The starting design is a 94-residue minibinder that lays its third and fourth helices across strands and loops of its target, protein-L-isoaspartate carboxylmethyltransferase from Actinomycetes. All structures and binding effects described here are computational predictions, with no experimental measurements behind them.

Target sequence: MPYRDRTTVERWVNEYIESHSADSLGVAVLDKNFEAGPNSGIVVVTLRSASTITFLHPEIRQGLPNWVVTFEGRNETLDLDDAALRQLAEDLTSLAELRSFLQQKTDAVVLTHGPRG

Starting binder sequence: SNFRKLAEEALRKLEGMESSSEIIKVLEELAEKIAKEVKRIKNKKEREDMKSAHQILEAQVDVLKKNQAAGRYKITSNEAMSFIRFLLRLMSSD

Predicted starting complex, target first:
Amino acid sequence: MPYRDRTTVERWVNEYIESHSADSLGVAVLDKNFEAGPNSGIVVVTLRSASTITFLHPEIRQGLPNWVVTFEGRNETLDLDDAALRQLAEDLTSLAELRSFLQQKTDAVVLTHGPRG
Amino acid sequence: SNFRKLAEEALRKLEGMESSSEIIKVLEELAEKIAKEVKRIKNKKEREDMKSAHQILEAQVDVLKKNQAAGRYKITSNEAMSFIRFLLRLMSSD
């Protein structure tokens, strides 16, 4: 499954970063996640205004891969000033665009090779 | 694994630590040790995974330093430990 393949997802992420330049998120790709299985790929994202653990991974919904953004729970309150809040908004916008880009690439591969799952 | 040993050492140092500057230093030291391990690893997949863990940690440290310099966010030991445990989960075999 190409959307679980590290090299493929890294290529998609790099293509996104290059075409959208400047204010890219801190992004790292691994082909192994918390539990081996159909949704094993992971894209870890570093937010500039928060230490909140943030990542994207494909989940199978109705037999098709759907990229989901996960923010893990926090034990601590997050207090943001105006600049940090605006910065977070920019990062979340970029994150949503990255998710949509990955979904677009995934849909194209699934269309060509058929859904498996 | 060597990653697990390094991460567990950092977790022990972080326990009960109150100073955000000292917490960031522990994370920086971990990042340095991970960078050294990347150079030692022969297996391509293991090396690439370690490089990704290093990238994630370095990005987080950079953000923490910038926020500290701006007087905004002060990381707690619990948050730092949660982050290291997240890296442990990413680096673990099934």

On binder helix 3, Lys45 pairs with target Asp31, while Glu48, Asp49 and Ser52 gather around target Arg6. Farther along, binder Ile56, Ala59 and Val63 rest on the target from Ala28 and Val44 to Arg48. Helix 4 sets Phe86 and Leu90 against a hydrophobic patch formed by target Leu30, Phe34, Ile42, Val44, Ile53 and Phe55. Each mutant is compared with the baseline, the best design so far, and its swaps are kept only if it improves on that design.

We begin with asparagine in place of binder Lys45, which leaves predicted affinity about the same. The lysine forms a salt bridge with target Asp31, whereas asparagine finds no lasting partner. Binder Gln55 meanwhile picks up contacts with target Val27 and Ala28. Either these compensate or the bridge is worth little, as is common for charges surrounded by water.

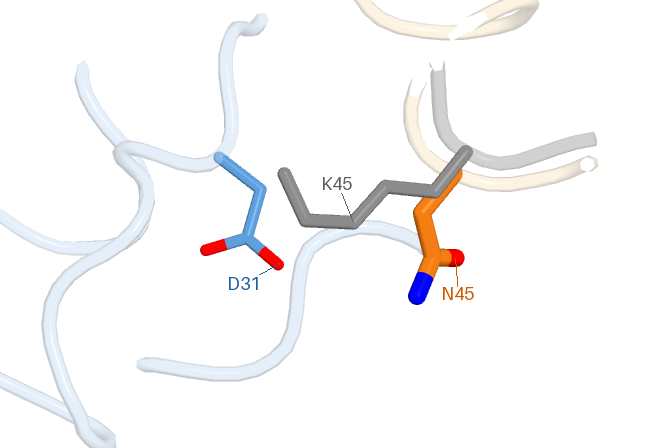
Asparagine in place of binder Lys45 near target Asp31, with the old side chain gray, the new one orange and target residues blue. The close-ups each come from a single predicted structure, whose polar contacts are dashed; only those that persist from model to model count as bonds in the text.

Now combine asparagine in place of binder Ser82, alanine in place of Phe86 and glutamate in place of Leu90. Predicted affinity decreases sharply, and the complex cannot be modelled with confidence. Ser82 only grazes the target, but the other two cover its hydrophobic patch. Removing a ring and putting a charge against nonpolar side chains are both plausible causes, though the swaps cannot be judged separately.

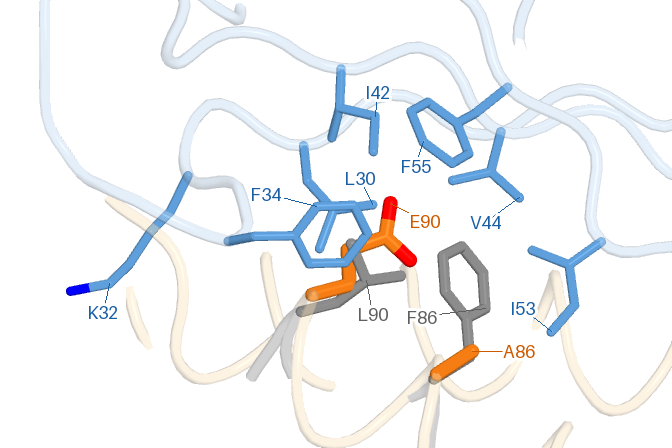
Alanine and glutamate in place of binder Phe86 and Leu90, overlaid on the baseline pose near target Leu30, Phe34, Val44, Ile53 and Phe55.

With leucine in place of binder Glu79, predicted affinity decreases. Glutamate lies against target Glu76 and forms a salt bridge with target Arg74. Leucine instead leans on target Ser51, which loses its hydrogen bond to binder Tyr73. This polar stretch of the target seems to be better served by a side chain that can reach its arginine with a charge.

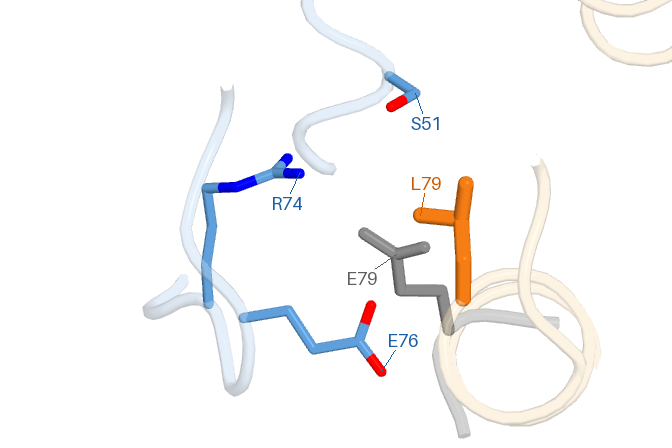
Leucine in place of binder Glu79, with target Ser51, Arg74 and Glu76.

Phenylalanine in place of binder Asp94 makes no appreciable difference to predicted affinity. The terminal residue gives up a salt bridge with target Lys32 and settles against target Phe34. The trade may be even, or a mobile chain end may contribute little either way.

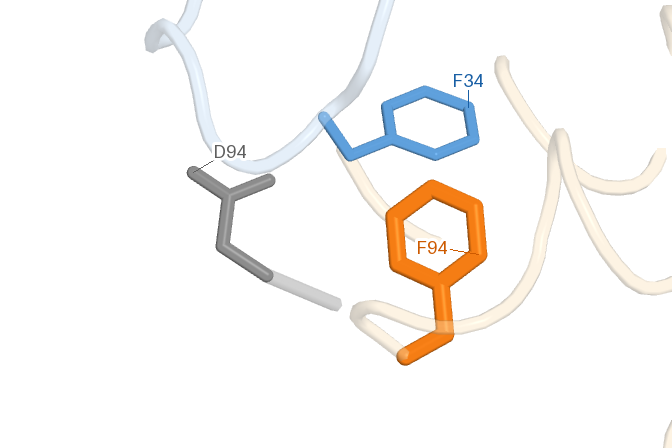
Phenylalanine in place of binder Asp94 beside target Phe34, with the old binder overlaid on the new pose.

The next mutant has glutamate in place of binder Val63, aspartate in place of Glu79 and tyrosine in place of Arg89. Its predicted affinity decreases. Glu63 still rests on target Arg48, but the shorter Asp79 no longer bridges to target Arg74. Tyr89 moves to target Lys32, abandoning the arginine's contact with target Phe34 and its salt bridge with target Glu72. The lost charge pairs are a reasonable explanation, although no single swap can be blamed.

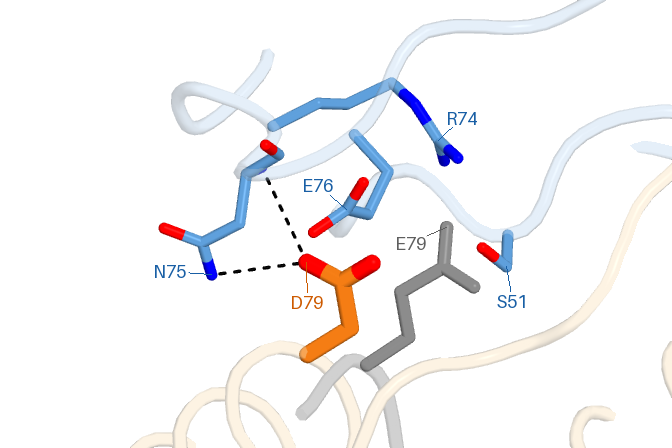
Aspartate in place of binder Glu79, with target Ser51, Arg74, Asn75 and Glu76.

Predicted affinity holds steady with lysine in place of binder Ser52. Serine hydrogen-bonds to target Arg6 and to the backbone of target Val29. Lysine loses these bonds, but stays against target Leu30 and reaches target Glu10 to form a salt bridge. The new pairing probably offsets the loss.

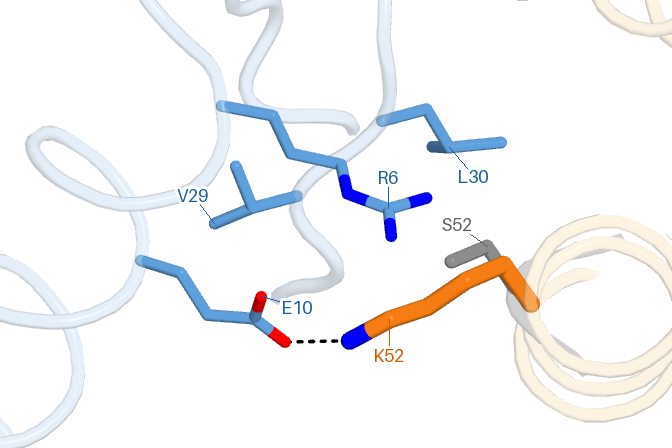
Lysine in place of binder Ser52, among target Arg6, Glu10, Val29 and Leu30.

Consider aspartate in place of binder Tyr73, for which predicted affinity is essentially unchanged. From the loop between the two helices, tyrosine hydrogen-bonds to target Ser51 and touches target Leu78, while aspartate makes no persistent contact. A residue can look well connected and still be dispensable.

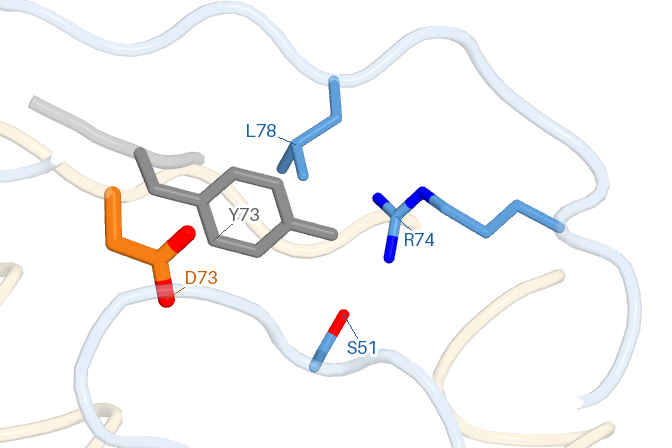
Aspartate in place of binder Tyr73, near target Ser51, Arg74 and Leu78.

With valine in place of binder Ala53, predicted affinity increases, and this mutant becomes the baseline. Alanine has no stable contact with the target, and valine only brushes target Leu30. A little extra nonpolar bulk may fill space or steady the helix, but the contacts do not really explain the gain. The salt bridge from binder Glu48 to target Arg6 disappears here, as it does in several neutral mutants, so it seems unimportant.

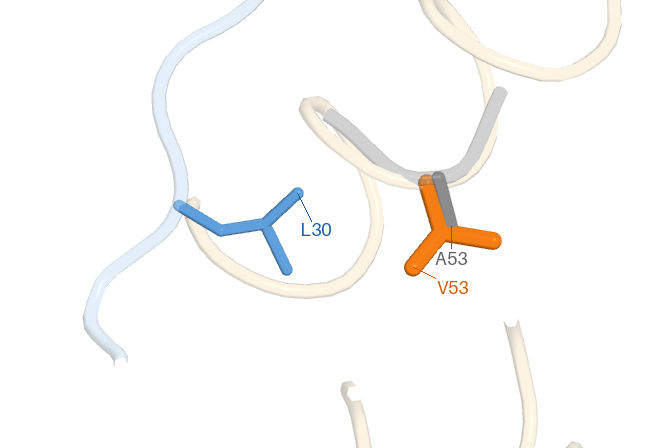
Valine in place of binder Ala53, next to target Leu30.

On this background come valine in place of binder Ile56, arginine in place of Gln60 and arginine in place of Ser82. Predicted affinity increases, and all three swaps join Val53 in the baseline. Val56 keeps its hold on target Val44 but withdraws from target Ala28 and Leu30. Arg60 rests on target Ser51, as glutamine does, and adds hydrogen bonds to the backbone of target Leu47 and Ala50.

Binder Arg82 turns a glancing contact with target Ile53 into close packing and forms a salt bridge with target Glu76. Arginine suits such sites because its long stem can lie on a surface while its tip donates hydrogen bonds to carbonyls or acids. Binder Glu79 also gains a hydrogen bond to target Ser51. The credit belongs to the swaps as a group.

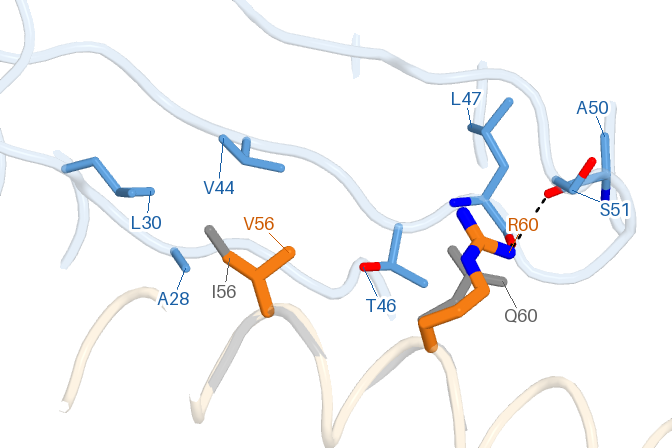
Arginine and valine in place of binder Gln60 and Ile56, with target Ala28, Leu30, Val44, Leu47, Ala50 and Ser51.

Valine in place of binder Glu48, alanine in place of Arg82 and tyrosine in place of Phe83 together make predicted affinity decrease. Val48 still touches target Arg6, but that arginine loses its polar links to binder residues 48, 49 and 52. Ala82 cannot reach target Glu76 and only skims target Ile53, while Tyr83 stays as marginal as the phenylalanine. The cost could come from either helix.

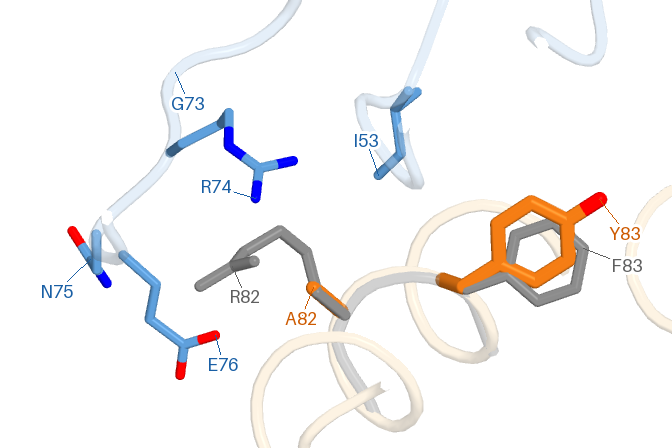
Alanine and tyrosine in place of binder Arg82 and Phe83, with target Ile53, Arg74 and Glu76.

Threonine in place of binder Ser52 adds a methyl group, and predicted affinity decreases. The contacts with target Arg6 and Leu30 survive, but the hydrogen bond to the backbone of target Val29 does not. The branched side chain may be unable to aim its hydroxyl as serine does. Lysine also loses that bond on the starting background, but it gains a salt bridge, whereas threonine gets nothing in return.

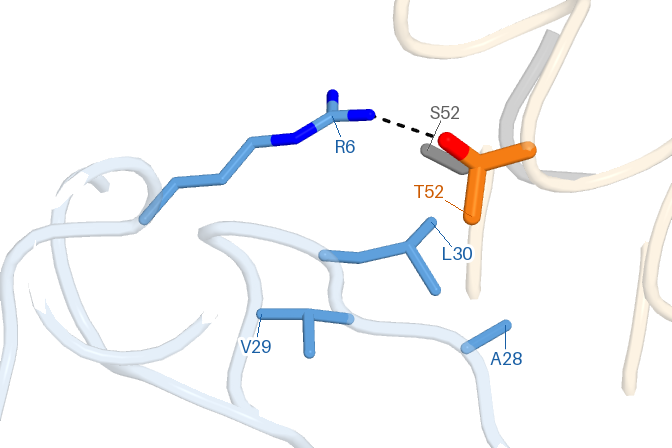
Threonine in place of binder Ser52, with target Arg6, Ala28, Val29 and Leu30.

Predicted affinity decreases with aspartate in place of binder Lys45. The salt bridge with target Asp31 goes, and fresh packing of helix 4 on target Phe34 does not make up the difference. Since asparagine loses the same bridge harmlessly in the starting design, the likelier problem is added negative charge near target Asp31, which already has binder Asp49 close by.

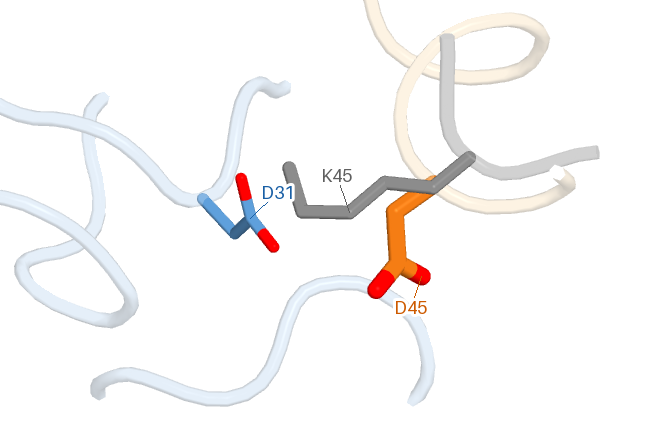
Aspartate in place of binder Lys45, opposite target Asp31.

Next is tryptophan in place of binder Phe83, which brings a large decrease in predicted affinity. Phenylalanine scarcely reaches target Ile53. Tryptophan presses on target Val44, Ser51 and Ile53 and hydrogen-bonds to the Ser51 backbone, while binder Leu90 loses contact with target Val44. The bigger ring may wedge helix 4 out of position, a reminder that added contacts need not mean a better fit.

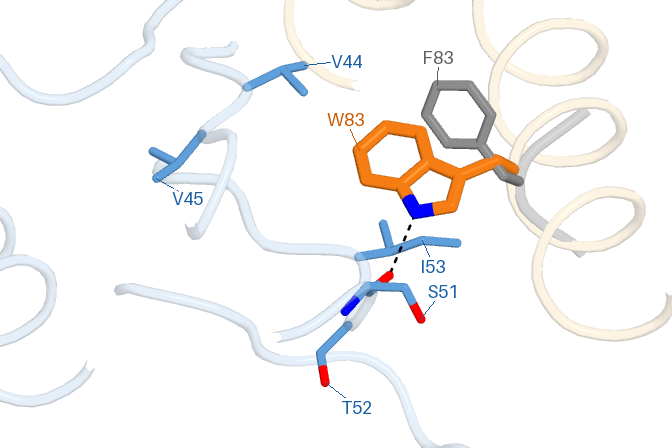
Tryptophan in place of binder Phe83, with target Val44, Ser51, Thr52 and Ile53.

Take isoleucine in place of binder Arg60 along with proline in place of both Phe86 and Arg89. Predicted affinity decreases steeply, and no reliable model of the complex emerges. Isoleucine cannot supply the arginine's hydrogen bonds to the target backbone. The prolines remove the ring on the hydrophobic patch and the charge that pairs with target Glu72. Lacking a backbone amide hydrogen, they probably disrupt helix 4 as well.

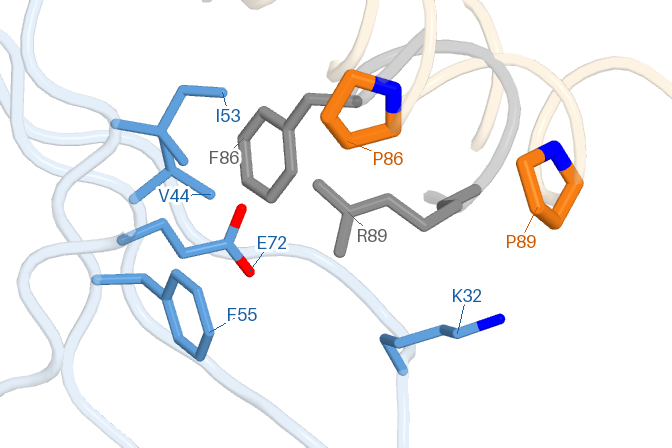
Prolines in place of binder Phe86 and Arg89, overlaid on the baseline pose with target Lys32, Val44, Ile53, Phe55 and Glu72.

When the swap is glutamate in place of binder Arg72, predicted affinity decreases. The arginine makes only light contact with target Asp81, Ala83, Ala84 and Gln87, but glutamate brings a negative charge close to that aspartate. Repulsion is the natural inference, since charges act even where side chains hardly meet.

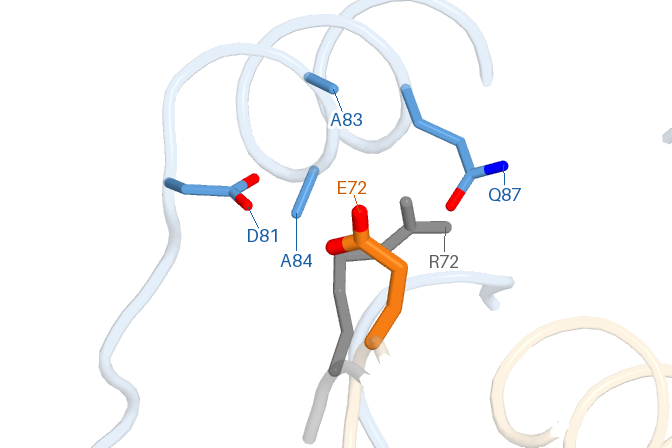
Glutamate in place of binder Arg72, near target Asp81, Ala83, Ala84 and Gln87.

Isoleucine in place of binder Phe86 causes predicted affinity to decrease greatly. The ring spans target Val44, Ile53 and Phe55. Isoleucine keeps Ile53 and touches target Glu72, but leaves the other two, and binder Gln55 and Glu79 lose hydrogen bonds to the target. This swap stands alone, so it suggests that hydrophobicity is not enough here and that the ring's reach and flat shape matter.

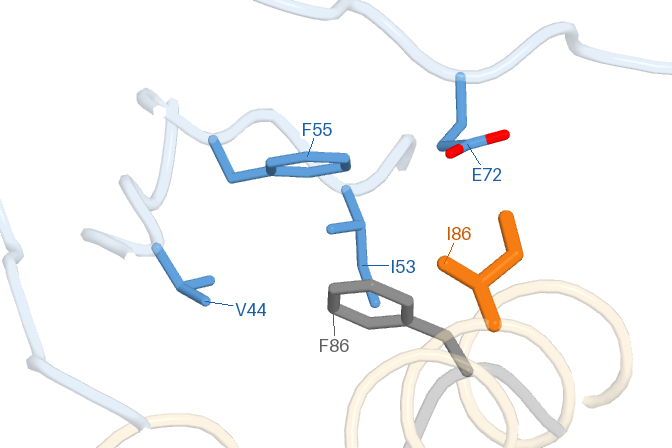
Isoleucine in place of binder Phe86, with target Val44, Ile53, Phe55 and Glu72.

Another mutant carries tyrosine in place of binder Glu79, glycine in place of Arg82 and leucine in place of Phe83. The decrease in predicted affinity is large. Tyr79 packs against target Ser51 and bonds to its backbone, while Gly82 and Leu83 only graze target Ile53. The salt bridges to target Arg74 and Glu76 both vanish, and glycine may loosen the helix too, so several causes are possible.

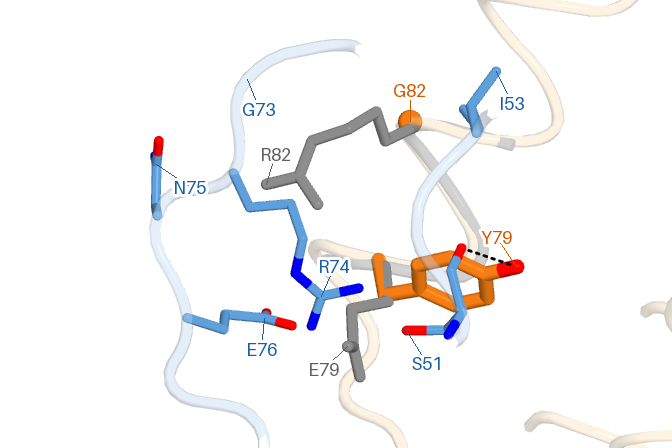
Tyrosine and glycine in place of binder Glu79 and Arg82, with target Ser51, Ile53, Arg74 and Glu76.

With histidine in place of both binder Ser52 and Arg82, plus methionine in place of Leu90, predicted affinity decreases substantially. His52 hydrogen-bonds to target Glu10 and rests on target Arg6, but lets go of target Val29 and Leu30. His82 stays on target Ile53, exchanging the salt bridge with target Glu76 for a hydrogen bond to target Glu72. Met90 keeps target Leu30 and shifts from target Val44 to Ile42. The new contacts seem poor substitutes, though each swap's share is unknown.

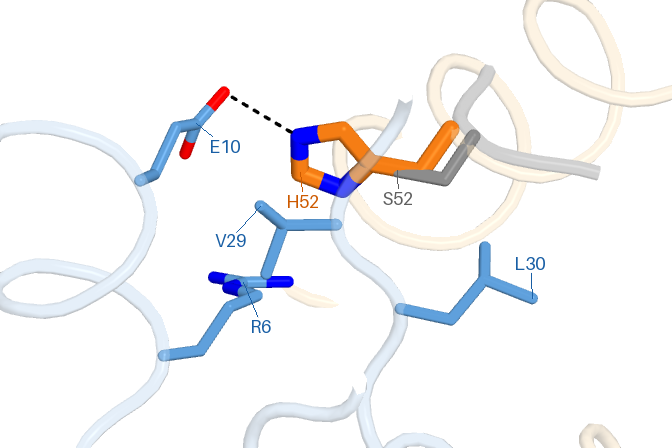
Histidine in place of binder Ser52, with target Arg6, Glu10, Val29 and Leu30.

The best design overall differs from the start by Val53, Val56, Arg60 and Arg82. Its predicted affinity is higher, and its interface is modelled with confidence.

Final binder sequence: SNFRKLAEEALRKLEGMESSSEIIKVLEELAEKIAKEVKRIKNKKEREDMKSVHQVLEARVDVLKKNQAAGRYKITSNEAMRFIRFLLRLMSSD

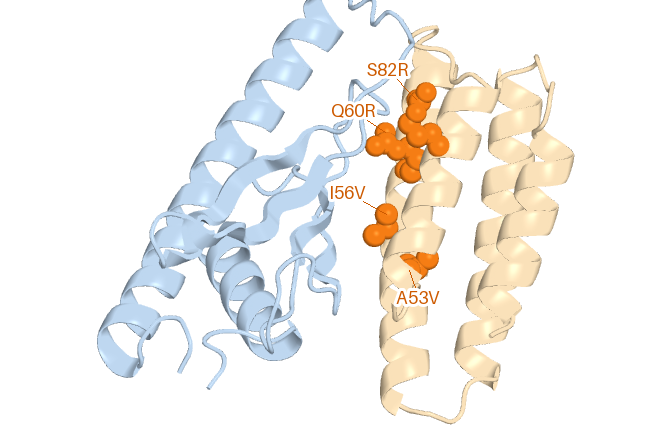
The whole final complex, with the target pale blue, the binder pale orange and the side chains that differ from the start as orange spheres.

For this target, the predictions favor a hydrophobic center with well-matched polar contacts around it. The clearest need is phenylalanine at binder position 86, over target Val44, Ile53 and Phe55. Leu90 and Val56 extend that nonpolar surface, though neither is tested alone, and valine is preferred to alanine at binder position 53, near target Leu30.

Around this center, the predictions favor a long acidic side chain at binder position 79 for target Arg74. Arginines at binder positions 60 and 82, supported as part of a combination, meet the backbone of the target loop at Leu47 and Ala50 and the charge of target Glu76. Binder position 52 suits serine, which bonds to the target Val29 backbone, and in the starting design it also accepts a lysine that reaches target Glu10. Binder Tyr73 and Asp94 appear replaceable.

The predictions argue against acids at binder positions 45 and 72, which face target aspartates, and against threonine at 52, tryptophan at 83 and isoleucine at 86. They also disfavor combinations that strip helix 4 of its salt bridges, put a charge on the hydrophobic patch or place prolines within that helix.